Researcher: The target is a STAS/SEC14 domain-containing protein from Cesiribacter: MISKQAATVRLFEKTYLVLEYDAQEQLLIQNWKGFASSVQFREGIEKSIDVFKQHKVTRLLSNTKDSAVVKKEDTDWAATYAVGKMLQHGLRSMAFIIPTNAFTQMSVKNFSGLAGGALDQQFFDDVDKAIVWLTAK

The starting nanobody, numbered sequentially along its chain, is: EVQLVESGGGVVQPGGSLRLSCVASRINFDESIMAWYRQTPGNQRDWLATIFNDGRTKYADSVKGRFTVSRDNAKNTVYLQMNSLRPEDTALYYCRDFVTNYWGQGTLVTVSS

Co-folded model of the target and the binder:
């Protein structure tokens, strides 16, 4: 069944990141856009962790389609510490939207490798396909 | 600072069994997500098994049915029971805490005649 979104709630909105939450699907969507400094990136990730702590979330969609590259040190931190916190609070499945930027693709691959073993994860070129896969889990 | 100490490695014949232990300190062990990896010389560490804070487990296809991960929260310890051991299981075995990304020093398992 293709998921019908009743409504998402926008929980965080900056130029570099919008967080949207679908309570019915227990889904958090991270819409990354453009450049984020280390401080901004970590702020966005910490806010995402807060959503896992405050709401029922089992599914995460990371839309990195239009994201610029992030420092390896920050992606390493996110893939270990942040994913660990999200797993403690119910995360089961994560989908990525393949970024158009080749350097950002390398960052997402590195992230996926570090988070491997703990998480069902998959890559997509299309948000709707990612949501269908996440909600079938 | 987190400390993870593996033990229980040794030399065993093919078909044999070993039980590895990993004792953790200075973490909130009840909420930890613990995993086992192994490494052969010149290769990357291979993920084997994960045990979550709620007791769920997940295994790599290469070890399903032969290896079992378990935890004893009263002892801050995670275990890896390895049965039907094969020569290709010879490796250095590590435990990892996913949240802190700390690793133990490893314990050597040698499977040979």
């Amino acid at each position: 069944m293709i998921s019908k979104q009743a409504a998402t709630v926008r929980l965080f909105e900056k130029t570099y990141l919008v967080l949207e939450y679908d309570a019915q699907e227990q889904l958090l969507i991270q819409n990354w856009k453009g450049f984020a400094s280390s401080v901004q990136f970590r702020e966005g990730i910490e806010k995402s962790i807060d959503v896992f702590k405050q709401h029922k979330v089992t599914r995460l969609l990371s839309n990195t389609k239009d994201s610029a590259v992030v420092k390896k040190e920050d992606t390493d931190w996110a893939a270990t510490y942040a994913v660990g916190k999200m797993l403690q609070h119910g995360l089961r499945s994560m989908a990525f939207i393949i970024p158009t930027n080749a350097f950002t693709q390398m960052s997402v691959k590195n992230f996926s490798g570090l988070a491997g073993g703990a998480l069902d994860q998959q890559f997509f070129d299309d948000v709707d396909k990612a949501i269908v896969w996440l909600t079938a889990k | 600072e987190v400390q993870l100490v593996e033990s229980g490695g040794g030399v065993v014949q093919p078909g044999g069994s070993l039980r590895l232990s990993c004792v953790a300190s200075r973490i909130n062990f009840d909420e930890s997500i613990m995993a086992w990896y192994r490494q052969t010389p010149g290769n990357q560490r291979d993920w084997l098994a994960t045990i979550f804070n709620d007791g769920r487990t997940k295994y790599a296809d290469s070890v399903k049915g032969r290896f079992t991960v378990s935890r004893d929260n009263a002892k801050n310890t995670v275990y890896l029971q390895m049965n039907s051991l094969r020569p290709e299981d010879t490796a250095l075995y590590y435990c990892r805490d996913f949240v802190t990304n700390y690793w133990g020093q490893g314990t050597l398992v040698t499977v040979s005649s």

Where does it sit?

Modeller: Against a helical stretch of the target, from Thr80 to Gln88, the nearby Arg92, and a mostly loop segment from Leu114 to Asp120. Every structure and every effect discussed here is a computational estimate, not a measurement.

Researcher: What does S32Y+F52Y do, in CDR1 and CDR2?

Modeller: It gives a predicted loss. Ser32 grazes the target's Gln88, while Phe52 rests against its Leu87 and Ala118. The variant has no reliable pose, so neither tyrosine can be singled out.

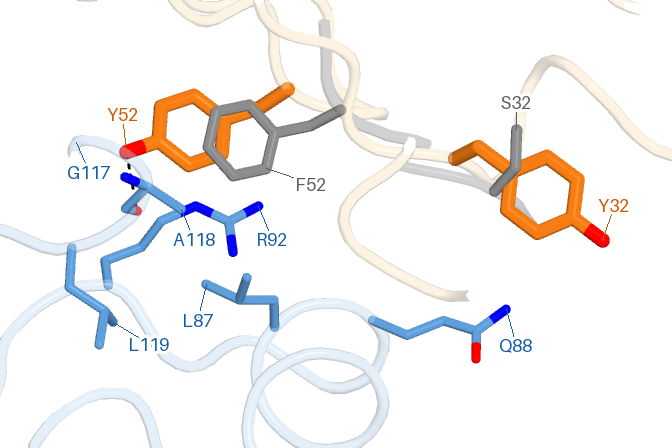
S32Y+F52Y near target Leu87, Gln88, Arg92 and Ala118, with old side chains gray, new ones orange and target residues blue. Each close-up shows one of several predicted models, with close polar atoms joined by dashes; the discussion ignores those that don't recur across predictions.

Researcher: And D54E+N101D, in CDR2 and CDR3?

Modeller: Predicted affinity is much lower. Asp54 has no steady partner here, and Asn101 leans on the target's Thr80. Adding charge beside that helix may be costly, but the pose is uncertain and the swaps come together.

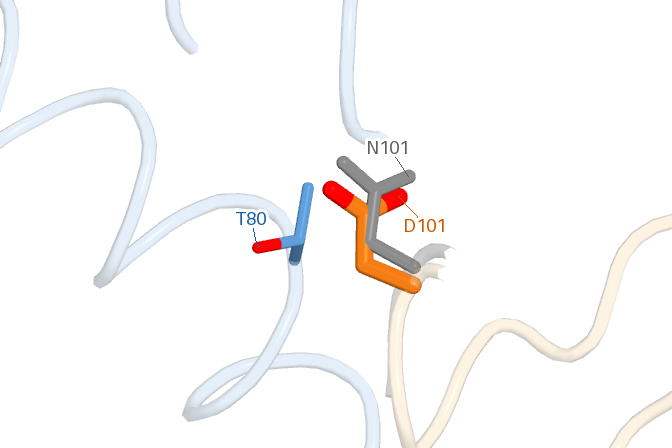
N101D beside target Thr80, with the variant laid onto the earlier pose.

Researcher: What about K58L+F98E, in the same loops?

Modeller: It underperforms badly in silico, with no dependable pose. Lys58 forms a salt bridge with the target's Asp120 and a hydrogen bond to its Leu119 backbone; leucine's side chain can do neither. Phe98 also gives up the ring that touches target Ala118.

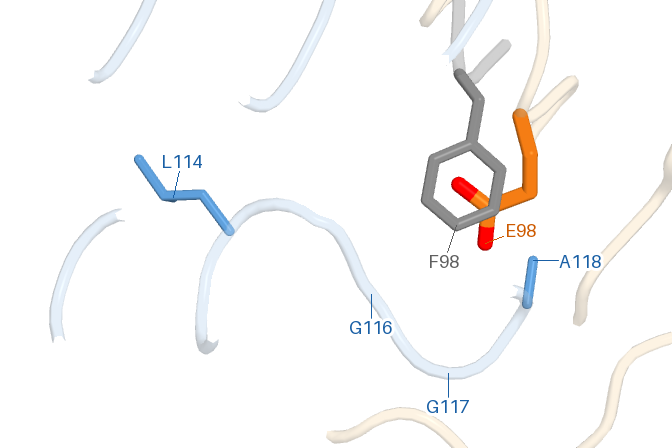
F98E with target Leu114, Gly116, Gly117 and Ala118.

Researcher: N101E on its own?

Modeller: That is predicted to impair binding. The new placement is unclear, but a neutral amide against target Thr80 seems preferable to an acid, which costs more to shield from water. That also fits the variant containing N101D.

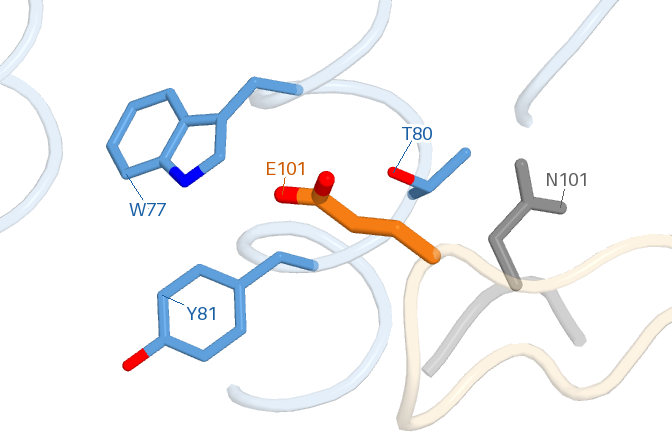
N101E with target Trp77, Thr80 and Tyr81.

Researcher: How does R96D fare, in CDR3?

Modeller: It brings a large predicted loss and an unresolved pose. Arg96 hydrogen-bonds to the target's Leu114 backbone. Aspartate is short and normally cannot donate a side-chain hydrogen bond, which probably explains the damage.

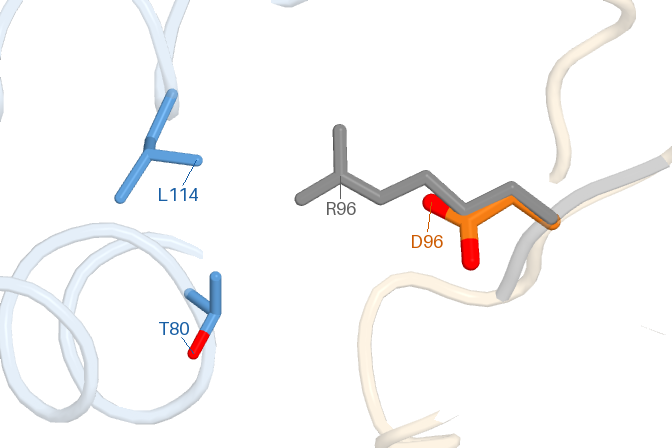
R96D near target Thr80 and Leu114, with the variant laid onto the earlier pose.

Researcher: And T50H, in CDR2, combined as T50H+N101D?

Modeller: Predicted affinity falls sharply. Thr50 hydrogen-bonds to the target's Gly117 backbone, where a histidine ring may be too bulky. Without a trustworthy pose, that cannot be separated from the acid at 101.

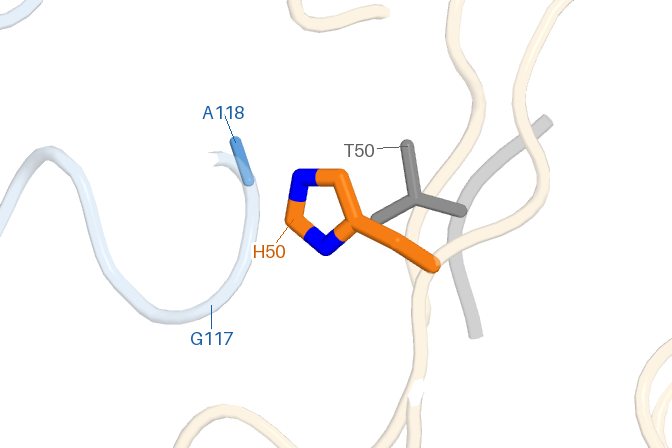
T50H beside target Gly117 and Ala118.

Researcher: What happens with E31L, in CDR1?

Modeller: It underperforms in silico, and its pose is uncertain. Glu31 bonds to the target's Gln88 through its own backbone, which leucine also has, so the contacts don't explain this result.

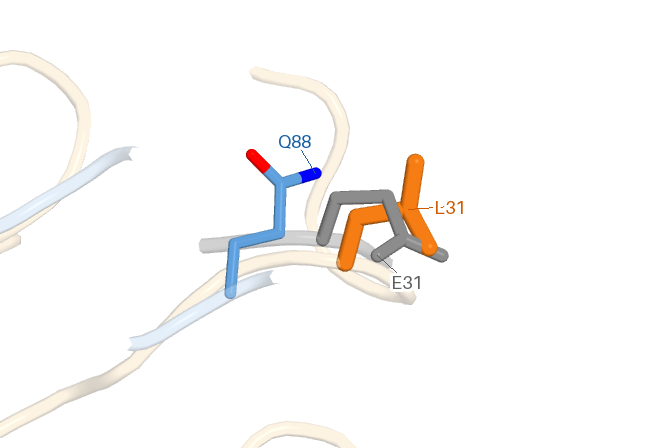
E31L beside target Gln88.

Researcher: T50K+F98Y?

Modeller: The pair is predicted to impair binding severely. Both swaps enlarge residues facing the target's Gly117 and Ala118. Crowding is plausible, though no convincing pose emerges to show it. The starting design remains the current lead.

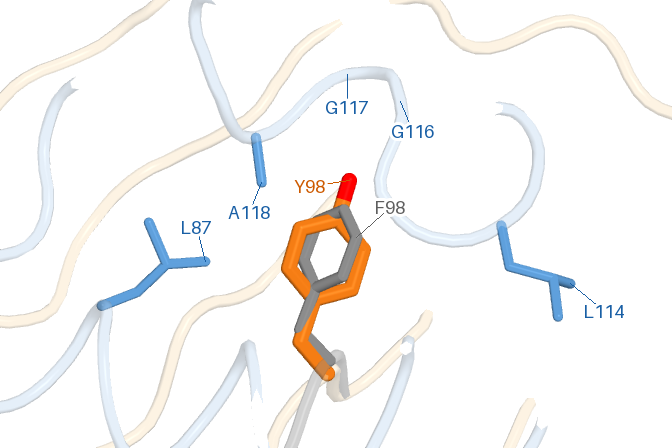
F98Y near target Leu87, Leu114 and Ala118, with the variant laid onto the earlier pose.

Researcher: What does R56S do, in CDR2?

Modeller: It gives a predicted gain and becomes the current lead. Arg56 presses against the target's Arg92, putting like charges together. Serine only brushes that residue, presumably relieving the repulsion. The binder's Phe52 now packs against Arg92, and its Asp54 forms a salt bridge there.

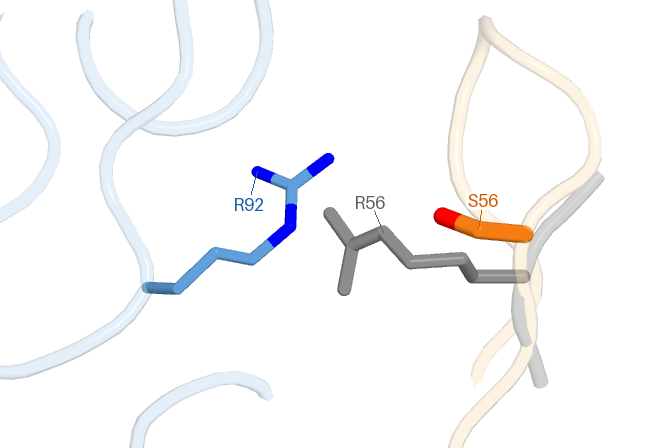
R56S beside target Arg92.

Researcher: From there, S56W+R96D?

Modeller: Predicted affinity is far lower, with no settled pose. Tryptophan adds bulk near the target's Arg92, and Arg96's bond to target Leu114 is sacrificed. R96D is damaging alone, so this says little about tryptophan.

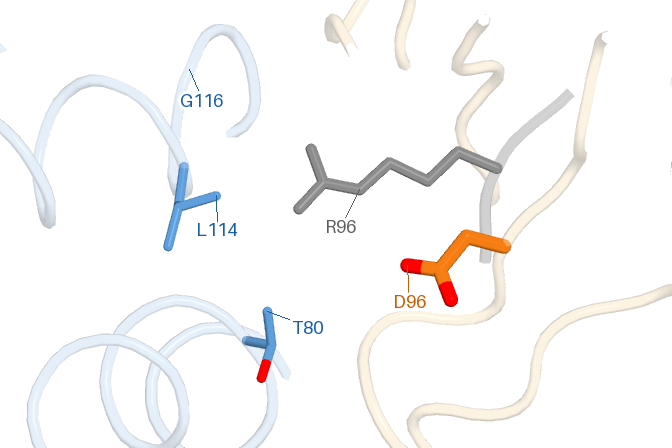
R96D with target Thr80, Leu114 and Gly116.

Researcher: And D54Q?

Modeller: That produces a large predicted loss. Asp54's salt bridge with the target's Arg92 becomes a hydrogen bond from neutral glutamine. In this lead, the opposite charge appears to supply something that polarity alone cannot.

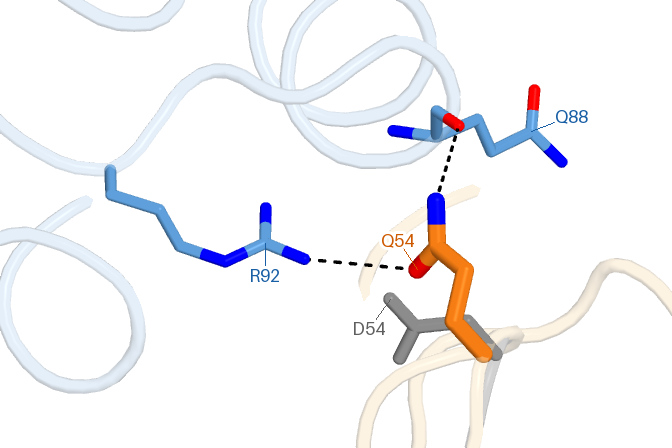
D54Q with target Gln88 and Arg92.

Researcher: How about T50S+R96F?

Modeller: It underperforms heavily in silico. Ser50 sits against target Gly117, which Thr50 only skims in this lead. Phe96 meets target Thr80 instead of bonding to Leu114. The pose shifts: the binder's Tyr37 takes over the Leu114 bond, but its Glu31, Ile33 and Asn53 lose contacts with target Gln88. Arg96 may therefore help position the binder, though the swaps aren't separated.

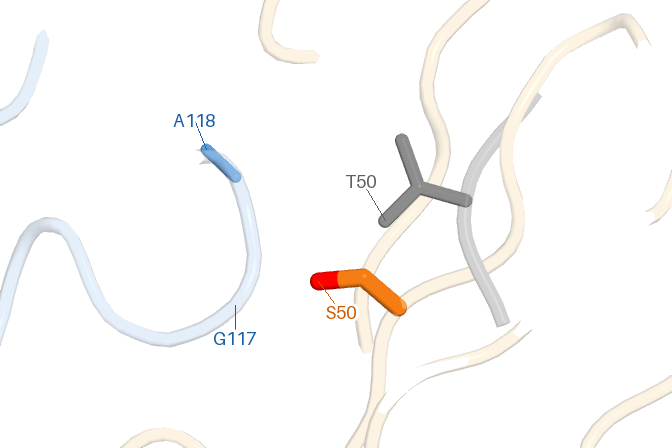
T50S beside target Gly117 and Ala118.

Researcher: What about F52Y+V99M, in CDR2 and CDR3?

Modeller: The result is a large predicted gain, making this the current lead. Val99 touches the target's Gly84, whereas the longer Met99 extends to Lys85 and Gln88 too. Glycine has no side chain, which probably leaves room for methionine to lie along the helix. Tyr52 retains the packing on target Arg92 and hydrogen-bonds to the Ala118 backbone, while Ser56 gains a bond to Arg92. Neither swap earns sole credit, and F52Y also appears in the earlier predicted loss with S32Y.

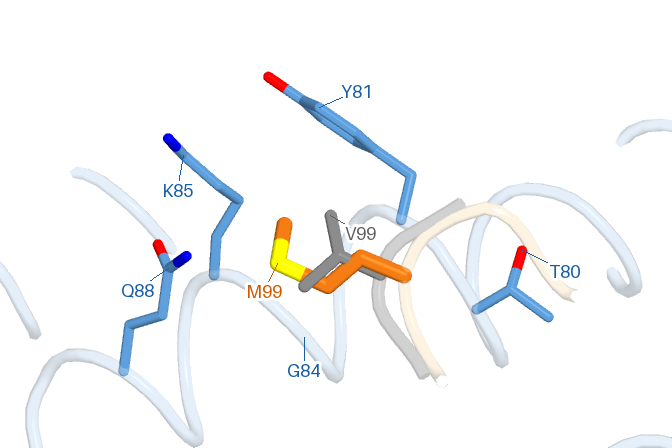
V99M with target Thr80, Tyr81, Gly84, Lys85 and Gln88.

Researcher: And Y52L+F98D on that background?

Modeller: It outperforms the current lead in silico and replaces it. Leu52 leaves the target's Arg92 and Ala118 for Leu87, a good hydrophobic match. Phe98 packs broadly between the target's helix and loop, yet Asp98 merely skirts Thr80 and Gly116. The binder's Ile33 regains target Gln88, and Lys58 gains packing and a backbone bond at Ala118. Smaller residues may let the surfaces settle differently, but the contacts explain this only partly: Asp54's salt bridge and the hydrogen bonds from Asn53 and Ser56 all disappear.

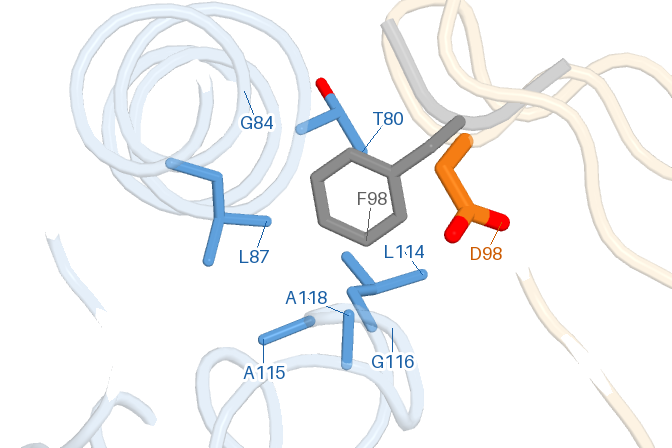
F98D with target Thr80, Gly84, Leu87, Leu114 and Ala118.

Researcher: What does K58E+M99Y give?

Modeller: A steep predicted loss, without a credible pose. Lys58 bonds to the target's Gly117 and Ala118 backbone and pairs with Asp120, which glutamate would probably repel. Met99 lies along the target's Tyr81, Gly84, Lys85 and Gln88, where a rigid ring may fit poorly. Either swap could be responsible.

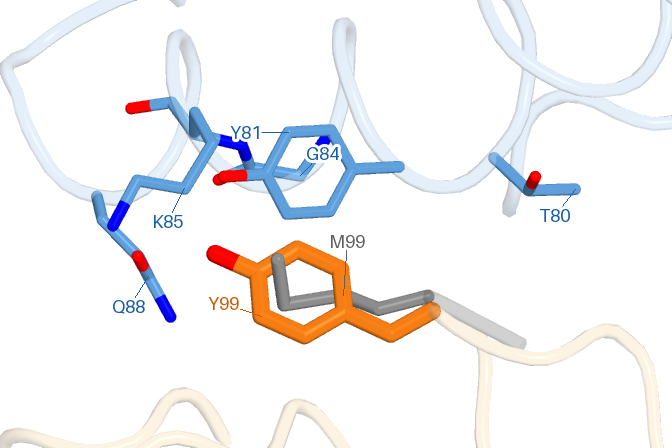
M99Y near target Tyr81, Gly84, Lys85 and Gln88, with the variant laid onto the earlier pose.

Researcher: I33Q+M99L, in CDR1 and CDR3?

Modeller: Predicted affinity is lower. Ile33 nestles against the target's Gly84, Leu87 and Gln88, which polar Gln33 hardly reaches. Leu99 keeps methionine's backbone bond to target Tyr81 and most of its packing, but misses Gln88. Both changes seem to thin the coverage of the helix.

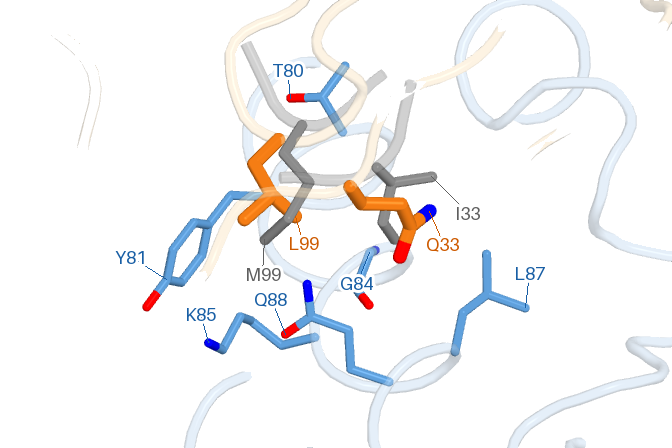
I33Q+M99L with target Tyr81, Gly84, Lys85, Leu87 and Gln88.

Researcher: And L52F+K58I?

Modeller: That is predicted to impair binding greatly. Phe52 touches target Gln88 as well as Leu87, but Ile33 loses its Leu87 contact. Ile58 rests on target Arg92, giving up lysine's backbone bonds and Asp120 salt bridge. Losing those is a likely cause, though the swap is not isolated.

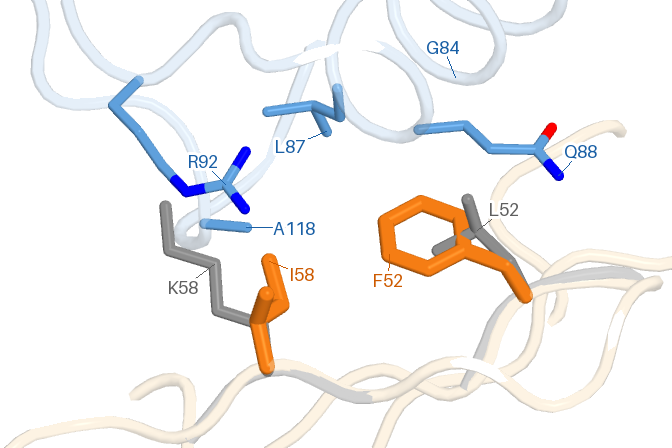
L52F+K58I near target Leu87, Gln88, Arg92 and Ala118, with the old binder laid onto the new pose.

Researcher: Which design comes out best overall?

Modeller: The one carrying F52L+R56S+F98D+V99M, with a large predicted gain over the start and a confidently modelled interface: EVQLVESGGGVVQPGGSLRLSCVASRINFDESIMAWYRQTPGNQRDWLATILNDGSTKYADSVKGRFTVSRDNAKNTVYLQMNSLRPEDTALYYCRDDMTNYWGQGTLVTVSS

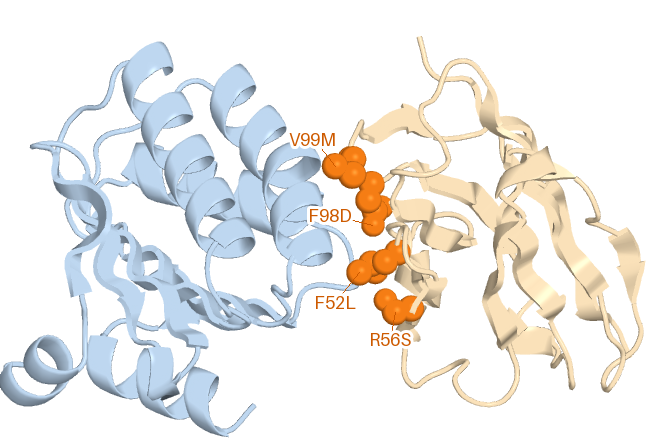
The final complex, with the target pale blue, the binder pale orange and side chains that differ from the start as orange spheres.

Researcher: So what does this target want from a binder?

Modeller: Along its helix, the predictions favor nonpolar side chains: Ile33 and Leu52 against target Leu87, and a long, flexible Met99 across Tyr81 to Gln88. The binder's Glu31 and Asn53 also meet Gln88.

At the target's loop, they favor long, positive hydrogen-bond donors: Arg96 for the Leu114 backbone, and Lys58 for the Gly117 and Ala118 backbone and Asp120. Trp47 and a compact Thr50 pack alongside. Position 98 need not be aromatic, at least alongside Leu52.

Near target Arg92, they favor a small, neutral residue at 56 and aspartate at 54, although that salt bridge is absent from the final model. They disfavor arginine at 56, acids at 96 or 101, and leucine at 31. On evidence from paired swaps only, they also argue against enlarging Thr50 or replacing Lys58.